The target was a leucine-rich repeat-containing N-terminal plant-type domain-containing protein from Pentapetalae.

Target sequence: MLKHRVLKNQNLQGSLPPDLSRFPYLQEIDLSRNYLNGTIPREWGATQMVNISMVGNRFTGPIPKEIGNISTLVNFTVEFNQFSGVLPPELGNLSRLEKLHLTSNKFTGPLPAAFEKLTALKDFRIGDNQFTGEIPNLIQNWTNLQKLVIQGSGLSGPIPPGIAVLEKMTDLRISDLQGNGTGAPFPPLANLTKLKILILRSCNIIGRIPDFVGEFTSLKTLDLSFNKLDGEIPDNFLGVKQAAYIYLTGNQLNGTVPDWIIKDGKSV

Starting minibinder sequence: EPHYRYLTPEEAKAYYAASSSESRQQMAAAMRSGGSDLDEVFSARSPNGPVAFTRREMNQMSDDELDELL

Predicted structure:
């Protein structure tokens, strides 16, 4: 009774078989780091898979809507492929989905509204794609979210204020938001006290660095570079001194940059 | 030593300017001409800036190491 197929880094080539009826109990398949090509067969929607990894292959075409039928799916990771097209709204049916990693593909179009239903999400990554539209307000429904990576996704700002409710967040990485003129204020992150990584690079953010940033005493990385931030660095900013990396360049800040920042803000 | 390298300024400019497969193919072709791994070059926006690695280098990373990079 085979539940696991781990074929990571096995020099595999060719396309995926549509018929998995020989493996009726298959729950996990790891095809990562191979040379596989073609599309994901729609027939895989009839499986009871929990974990699917296809990271680092040569897959193309859209994610089939039938993947949304795999109600058992918890982890779906397909980074570093050539997947394309719009995300099917049917992925919103994956009520157990915790990890959705789509980074470094050719996905287009907006994030589907149906993704509001992905309330089990803990880790969502869509960087380095060709998405369009704004970061949607629906992310406020992802109350279990710990990691959000929207770096170079193609999406535009503003960063939705509903992000304020995502208090489990440890890694927030947003960068290279498509421009829309006026800019937006710093998002309301005061209650995200568990943050270890905060990257808001090139997000068209205006105004001052809020005082609550100095209260993120667990930060390892702070990157606020290439925004329109102005005014002085907050008086309590010493609170983030433990961070190994601080990037503030490319803003309109005035006043003196403390010496302890120089290692992280200018030289890295 | 990590199984990746930070992009040079020229590589980073191309990475930030292009999101197409054509730009990635051009980067891979340049790596092939330089005598590196011939199959693919990958890139990612790490917390400390964009990085590049070959398929050989990616295959040497653990899943945790790759996940932390991304």
């Amino acid at each position: 009774m085979l539940k696991h197929r781990v074929l990571k880094n096995q020099n595999l080539q060719g396309s995926l078989p549509p018929d998995l009826s020989r493996f009726p109990y298959l729950q996990e398949i790891d095809l990562s780091r191979n040379y596989l090509n073609g599309t994901i067969p729609r027939e895989w929607g009839a499986t009871q898979m929990v974990n699917i990894s296809m990271v680092g292959n040569r897959f193309t075409g859209p994610i089939p809507k039938e993947i949304g039928n795999i109600s058992t799916l918890v982890n779906f990771t397909v980074e570093f492929n050539q997947f394309s097209g719009v995300l099917p709204p049917e992925l919103g049916n994956l009520s157990r989905l915790e990890k959705l990693h789509l980074t470094s593909n050719k996905f287009t179009g907006p994030l589907p509204a149906a993704f509001e239903k992905l309330t089990a999400l803990k880790d969502f990554r869509i960087g380095d794609n060709q998405f369009t539209g704004e970061i949607p307000n629906l992310i406020q429904n992802w109350t279990n979210l710990q990691k959000l990576v929207i770096q170079g996704s193609g999406l535009s700002g503003p960063i939705p204020p509903g992000i304020a409710v995502l208090e489990k967040m440890t890694d927030l990485r947003i960068s290279d938001l498509q421009g829309n003129g006026t800019g937006a204020p710093f998002p309301p992150l005061a209650n995200l006290t568990k943050l270890k990584i905060l990257i808001l690079r090139s997000c068209n953010i205006i105004g001052r660095i809020p005082d609550f940033v100095g209260e993120f005493t667990s930060l390892k990385t702070l990157d606020l570079s290439f925004n329109k931030l102005d005014g002085e660095i907050p008086d309590n900013f010493l609170g983030v001194k433990q961070a190994a990396y601080i990037y503030l360049t490319g803003n309109q800040l005035n006043g003196t940059v403390p010496d302890w920042i120089i290692k992280d803000g200018k030289s890295v | 030593e990590p199984h990746y390298r930070y992009l040079t300024p020229e590589e980073a400019k191309a990475y930030y300017a292009a999101s197409s497969s054509e730009s990635r193919q051009q980067m891979a072709a340049a790596m092939r001409s330089g005598g590196s791994d011939l199959d693919e070059v990958f890139s990612a926006r790490s917390p400390n800036g964009p990085v590049a690695f070959t398929r050989r280098e990616m295959n040497q990373m653990s899943d945790d190491e790759l996940d932390e990079l991304l």

All structures and effects on binding described here came from computational prediction, and none was measured.

## Variant 1: P47L

Predicted affinity for the target was essentially unchanged after P47L. In a binder loop, P47 had rested against target R173, whereas the leucine lay against target I197 and T221. One contact patch appeared to substitute for the other, and the starting design was retained.

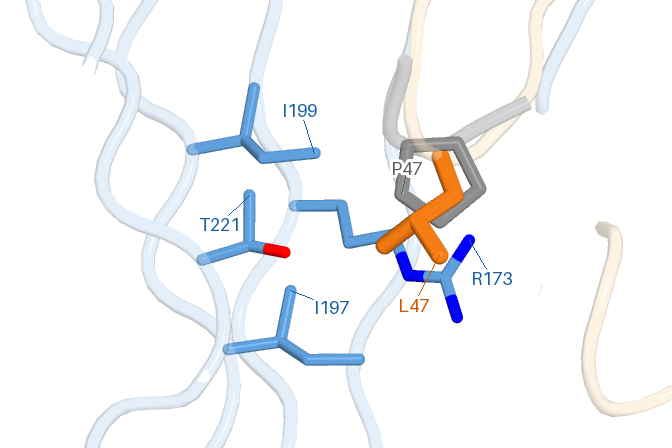
P47L beside target R173, I197, I199 and T221, with the old side chain in gray, the new one in orange and target residues in blue. Throughout, dashed lines are the polar contacts of just the one model drawn; the description keeps to bonds found in a majority of the models.

## Variant 2: A44Q

Given A44Q, the variant was expected to fall far short of the starting design in binding. A44, on the binder's first strand, had only grazed target F80 and D128, and with glutamine there the complex could not be modelled reliably. The site may have had too little room for a longer, polar side chain. Alanine was kept.

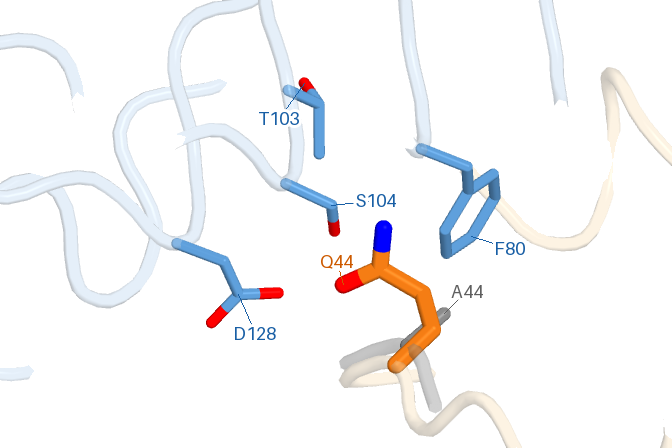
A44Q with target F80, T103, S104 and D128.

## Variant 3: Y16W/D67F

The modelled interaction suffered severely with Y16W/D67F. Y16, in the binder's first helix, had leaned on target D176, while D67, in the fourth, had formed salt bridges with target R125 and K147. No dependable binding arrangement emerged, and the pair was discarded. Removing an acid from beside basic residues was a plausible cause, although the bulkier tryptophan could also have contributed.

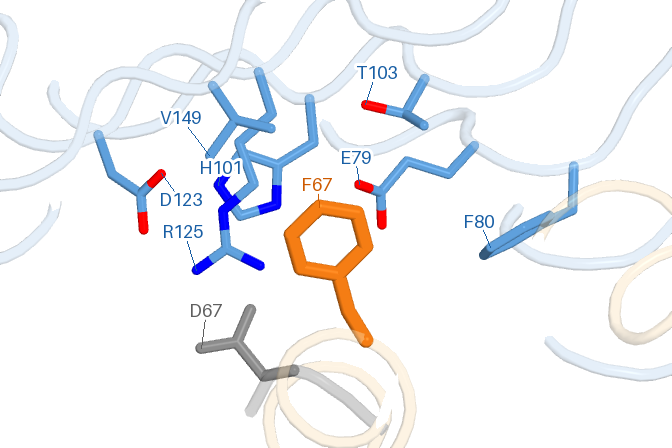
D67F with target residues including F80, H101, D123 and R125.

## Variant 4: R24Q

After R24Q, computed affinity stayed about the same. This position in the binder's second helix was peripheral, with arginine brushing target N105 and glutamine brushing target D128. Elsewhere, the hydrogen bond from binder N48 to target Y247 disappeared at no evident cost. The mutation was not carried forward.

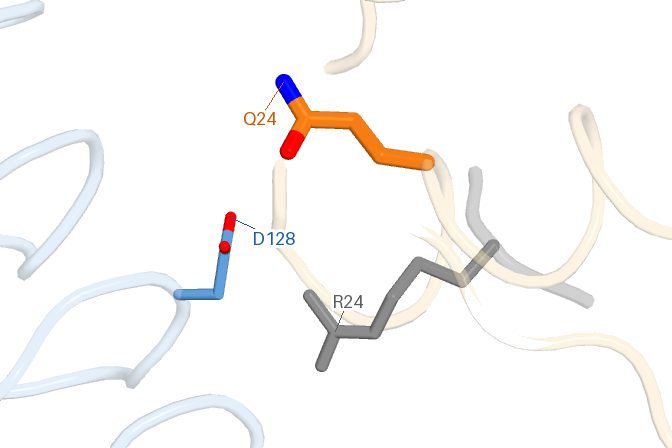
R24Q near target D128, with the old binder superimposed on the new pose.

## Variant 5: Y15K/L66V

The Y15K/L66V variant was expected to bind less well than the starting design. Y15, in the binder's first helix, had hydrogen-bonded to target D128, but lysine found no lasting partner. In the fourth helix, L66 had lightly touched target R33, V55 and F80, of which the shorter valine reached only R33. Binder P47 gained packing against target I197, while binder N48 lost its bond to target Y247. Either mutation could have caused the decline, and neither was kept.

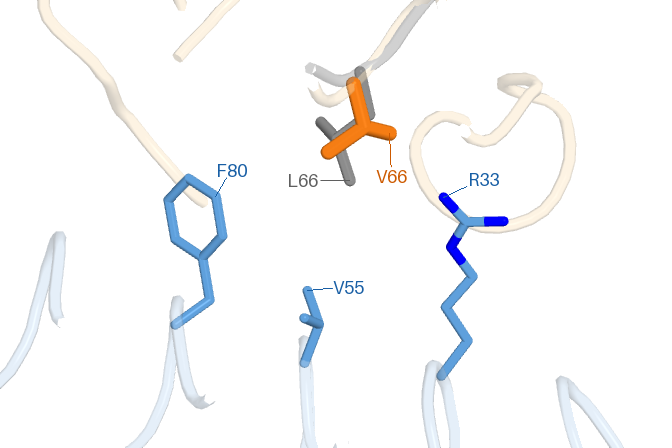
L66V with target R33, V55 and F80.

## Variant 6: D67Y

The predicted interaction deteriorated sharply with D67Y, which was rejected. The binder could no longer be placed on the target with any certainty, so an aromatic residue at position 67 was damaging even without Y16W. Neither tyrosine nor phenylalanine can replace the salt bridges to target R125 and K147, which suggested a need for the charge of aspartate, its small size, or both.

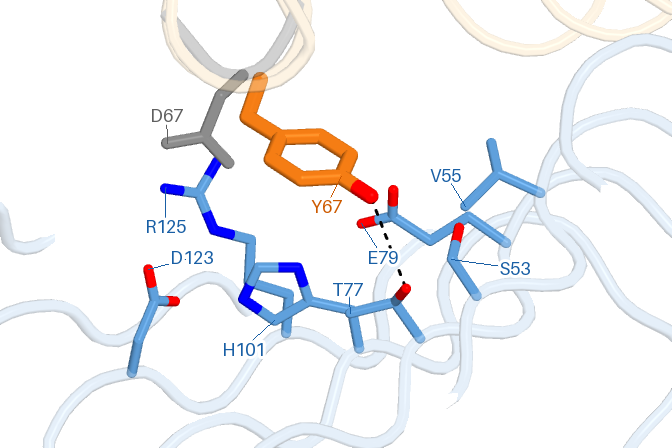
D67Y with target residues including E79, H101, D123 and R125.

## Variant 7: R55I/L70V

Predicted affinity was reduced after R55I/L70V. R55, in the binder's third helix, had hydrogen-bonded to the target backbone at N34 and G56 and lain against Y35. Isoleucine packed against target R33 and Y35, but its side chain cannot form such bonds. At the binder's C-terminus, valine preserved the contact of L70 with target F80 but lost both the packing against E79 and a main-chain hydrogen bond to R173. New contacts from binder D37, L38 and F42 apparently did not compensate, and both mutations were dropped.

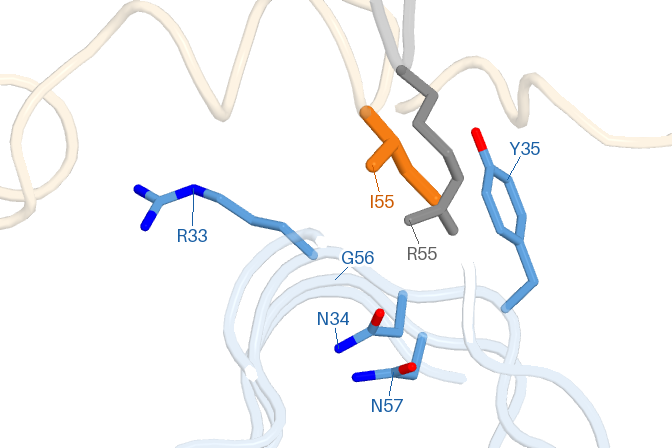
R55I with target R33, N34, Y35, G56 and N57.

## Variant 8: E40R/A44E

With E40R/A44E, binding was expected to be far weaker than that of the starting design. No credible complex was obtained, and the variant was set aside. Binder loop residue E40 had formed a salt bridge with target R58, which an arginine would probably repel. Glutamate at binder position 44 added bulk, as glutamine had, along with a negative charge near target D128. The two effects could not be separated.

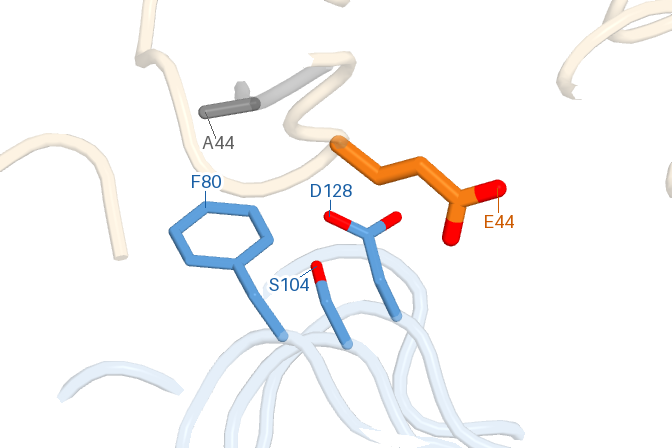
A44E with target F80, S104 and D128, the variant superimposed on the earlier design's pose.

## Variant 9: L69K

The computed interaction suffered greatly with L69K. L69, in the binder's fourth helix, had made only marginal contact with target R173, yet the variant had no well-defined binding mode. So slight a contact did not explain the loss, although repulsion from R173 or disturbance of the binder's own packing was conceivable. Leucine was retained.

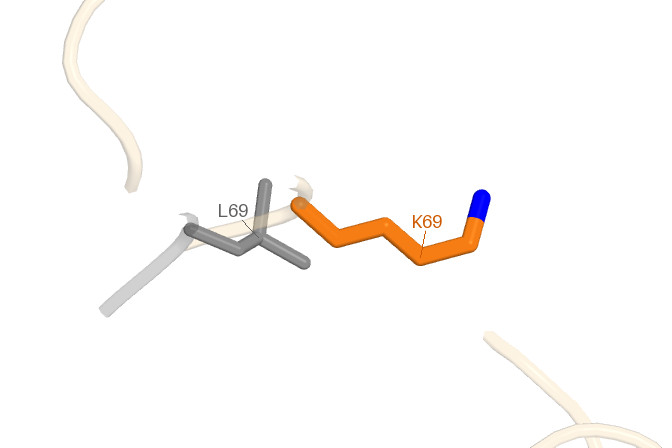
L69K, with no target residue near enough to be drawn.

## Variant 10: R55T

Modelled affinity fell steeply after R55T, and the mutation was rejected. The position of the binder on the target became uncertain, so no new contacts could be assigned. Threonine is polar but was probably too short to reach the backbone of target N34 and G56 or to cover Y35 as arginine had. This single mutation showed that position 55 mattered independently of position 70.

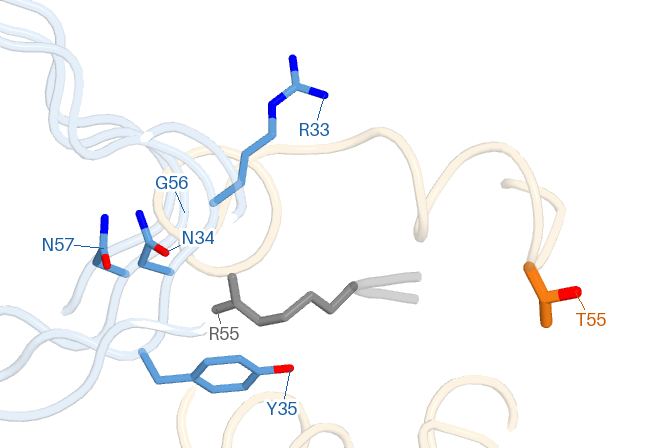
R55T with target R33, N34, Y35, G56 and N57, the variant overlaid on the earlier design's pose.

## Variant 11: P2K/L38E

Given P2K/L38E, the variant was expected to surpass the starting design in binding. Neither binder loop position had made a persistent target contact before, and afterwards K2 still made none while E38 only skimmed target Y35. The neighbouring binder residue D37, however, now packed against Y35 and formed a salt bridge with target R58. Binder P47 also gained contact with target I197, and binder N48 lost its bond to target Y247. The benefit may therefore have been indirect, arising from a better-seated loop around D37. This variant became the best design so far.

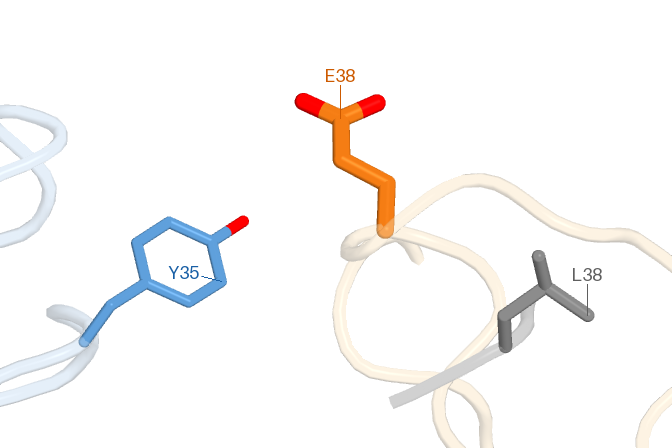
L38E near target Y35, with the old binder superimposed on the new pose.

## Variant 12: F53I

The predicted interaction weakened when F53I was added to the P2K/L38E design. F53, on the binder's second strand, had packed against target F80, which isoleucine scarcely reached. A broad aromatic ring presumably covered this hydrophobic residue better than a short, branched side chain. Binder S21 gained a hydrogen bond to the backbone of target D128, but the mutation was not retained.

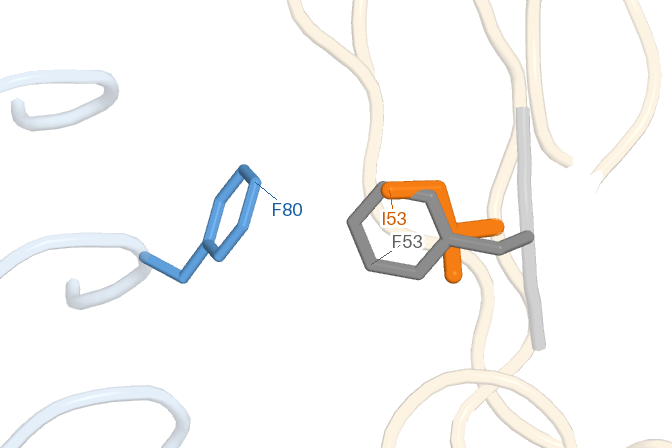
F53I beside target F80.

## Variant 13: S46N

Computed affinity was little altered by S46N. Binder loop residue S46 had lightly touched target Q151 and R173, whereas asparagine made no consistent contact. Binder S21, R45 and N48 gained contacts with target D128, S175 and Y247, respectively, while binder A44 lost its packing against target F80. These shifts seemed to balance, and P2K/L38E remained the best design so far.

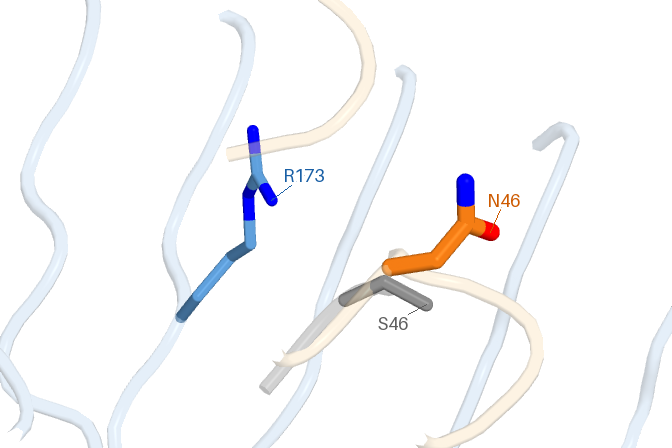
S46N near target R173.

## Variant 14: Y16E/R55E

The Y16E/R55E variant was expected to bind far less well than the best design so far. Binder Y16 had by now come to rest against target R201, and E16 formed a salt bridge with that residue but lay close to the acidic target D176. Binder E55 kept contact with target Y35 and paired with target R58, but lacked the hydrogen bonds to the N34 and G56 backbone.

Binder D37 and E40 meanwhile lost their own salt bridges to R58, and D37 left Y35. Relieving the apparent repulsion between R55 and R58 may thus have cost more than it gained, although the share due to Y16E was unresolved. Both mutations were discarded.

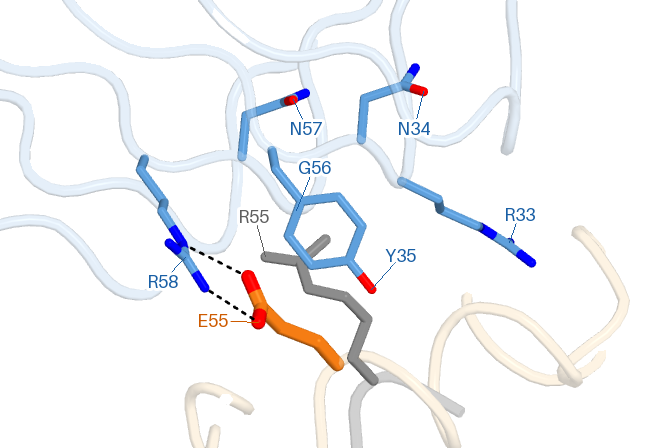
R55E with target residues including N34, Y35, G56 and R58.

## Variant 15: E38M

The modelled interaction suffered with E38M. Methionine lost the glancing contact with target Y35, and binder D37 gave up both its packing against Y35 and its salt bridge with target R58. Because binder K2 was still present, this reversal suggested that E38 had been responsible for positioning D37. Glutamate was kept.

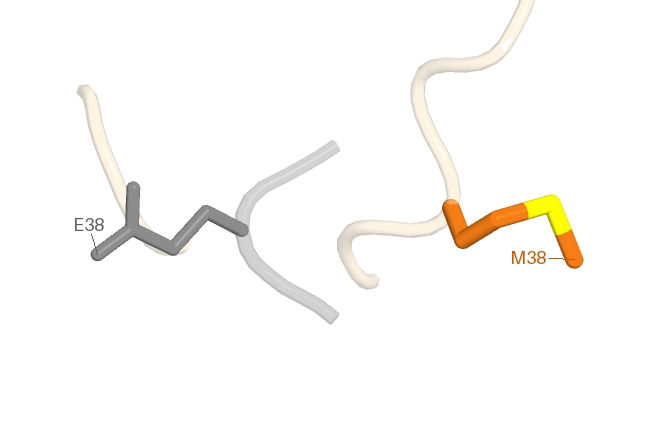
E38M, with the old binder overlaid on the new pose and no target residue close enough to be drawn.

## Variant 16: S21H

Predicted affinity improved after S21H. In the binder's second helix, S21 had contacted target N129 and hydrogen-bonded to Q130 and the backbone of N105. Histidine spread across target S104, N105, K106, D128 and Q130, keeping the bond to N105 and adding bonds to the backbone and side chain of D128. Its ring, which combines a flat surface with hydrogen-bonding nitrogens, probably filled this polar patch more completely.

Elsewhere, binder R45 lost its salt bridge to D128 and gained a main-chain bond to target R173, and binder A44 lost its packing against target F80. S21H was carried forward with P2K/L38E.

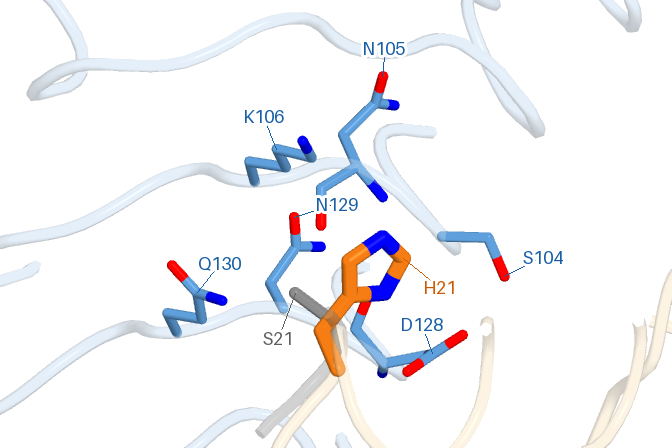
S21H with target S104, N105, K106, D128, N129 and Q130.

## Variant 17: S43M

Given S43M, the variant was expected to bind more strongly than the best design so far. On the binder's first strand, serine had made faint contact with target F80, S104 and D128, and methionine remained just within reach of F80 and S104. These contacts offered no clear explanation for the gain. The mutation was retained.

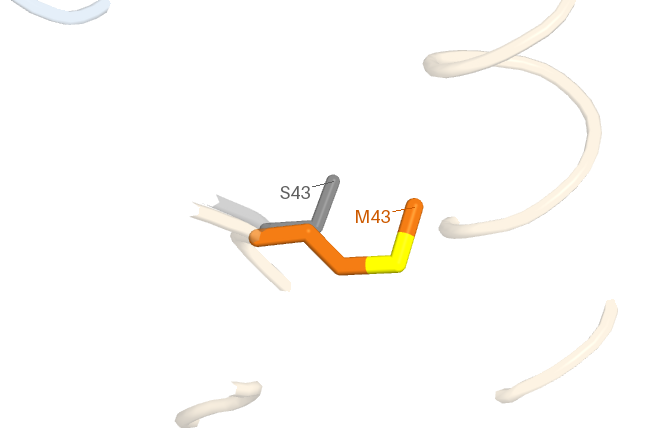
S43M, with no target residue near enough to be shown.

## The final design and the preferences of the target

The best design overall carried P2K/S21H/L38E/S43M. It was predicted to bind far better than the starting design, and its interface was modelled with confidence.

Final sequence: EKHYRYLTPEEAKAYYAASSHESRQQMAAAMRSGGSDEDEVFMARSPNGPVAFTRREMNQMSDDELDELL

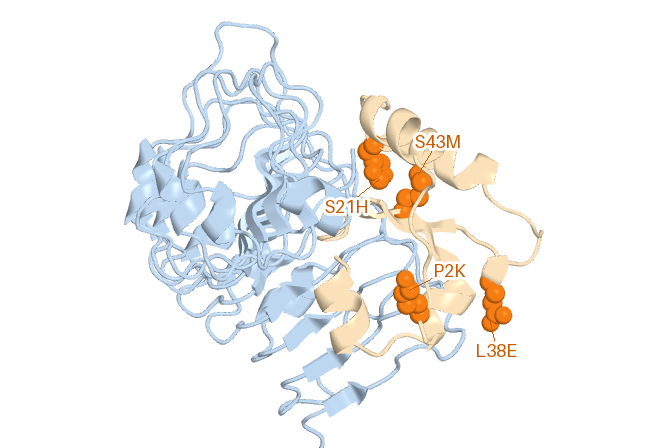
The final complex, with the target in pale blue, the binder in pale orange and the side chains changed by P2K/S21H/L38E/S43M as orange spheres.

The predictions favored acidic binder residues opposite the target's basic ones, with D37 and E40 facing R58, D63 facing K8 and R33, and D67 facing R125. Glutamate was preferred at binder position 38, apparently as support for D37. Position 55 was an exception to simple charge matching, since arginine was favored despite nearby target R58, probably because it could bond to the backbone of N34 and G56. At binder position 21, histidine suited the polar target loops around N105 and D128 better than serine did.

Target F80 was covered by the hydrophobic binder residues F42, F53 and L70, with the aromatic ring preferred to isoleucine at position 53. Methionine was favored at position 43 for reasons that remained unclear. Binder R45 paired with target D176, but like D37, F42 and D63 it was never mutated, so its importance rested on modelled contacts alone. Binder positions 24, 46 and 47 tolerated the substitutions tried.

The predictions argued against enlarging binder A44, shortening R55, placing an aromatic residue at position 67 or introducing lysine at position 69. A44 and L69 had only slight contact with the target in the starting design, so sparse contact alone did not mark a position as safe to change.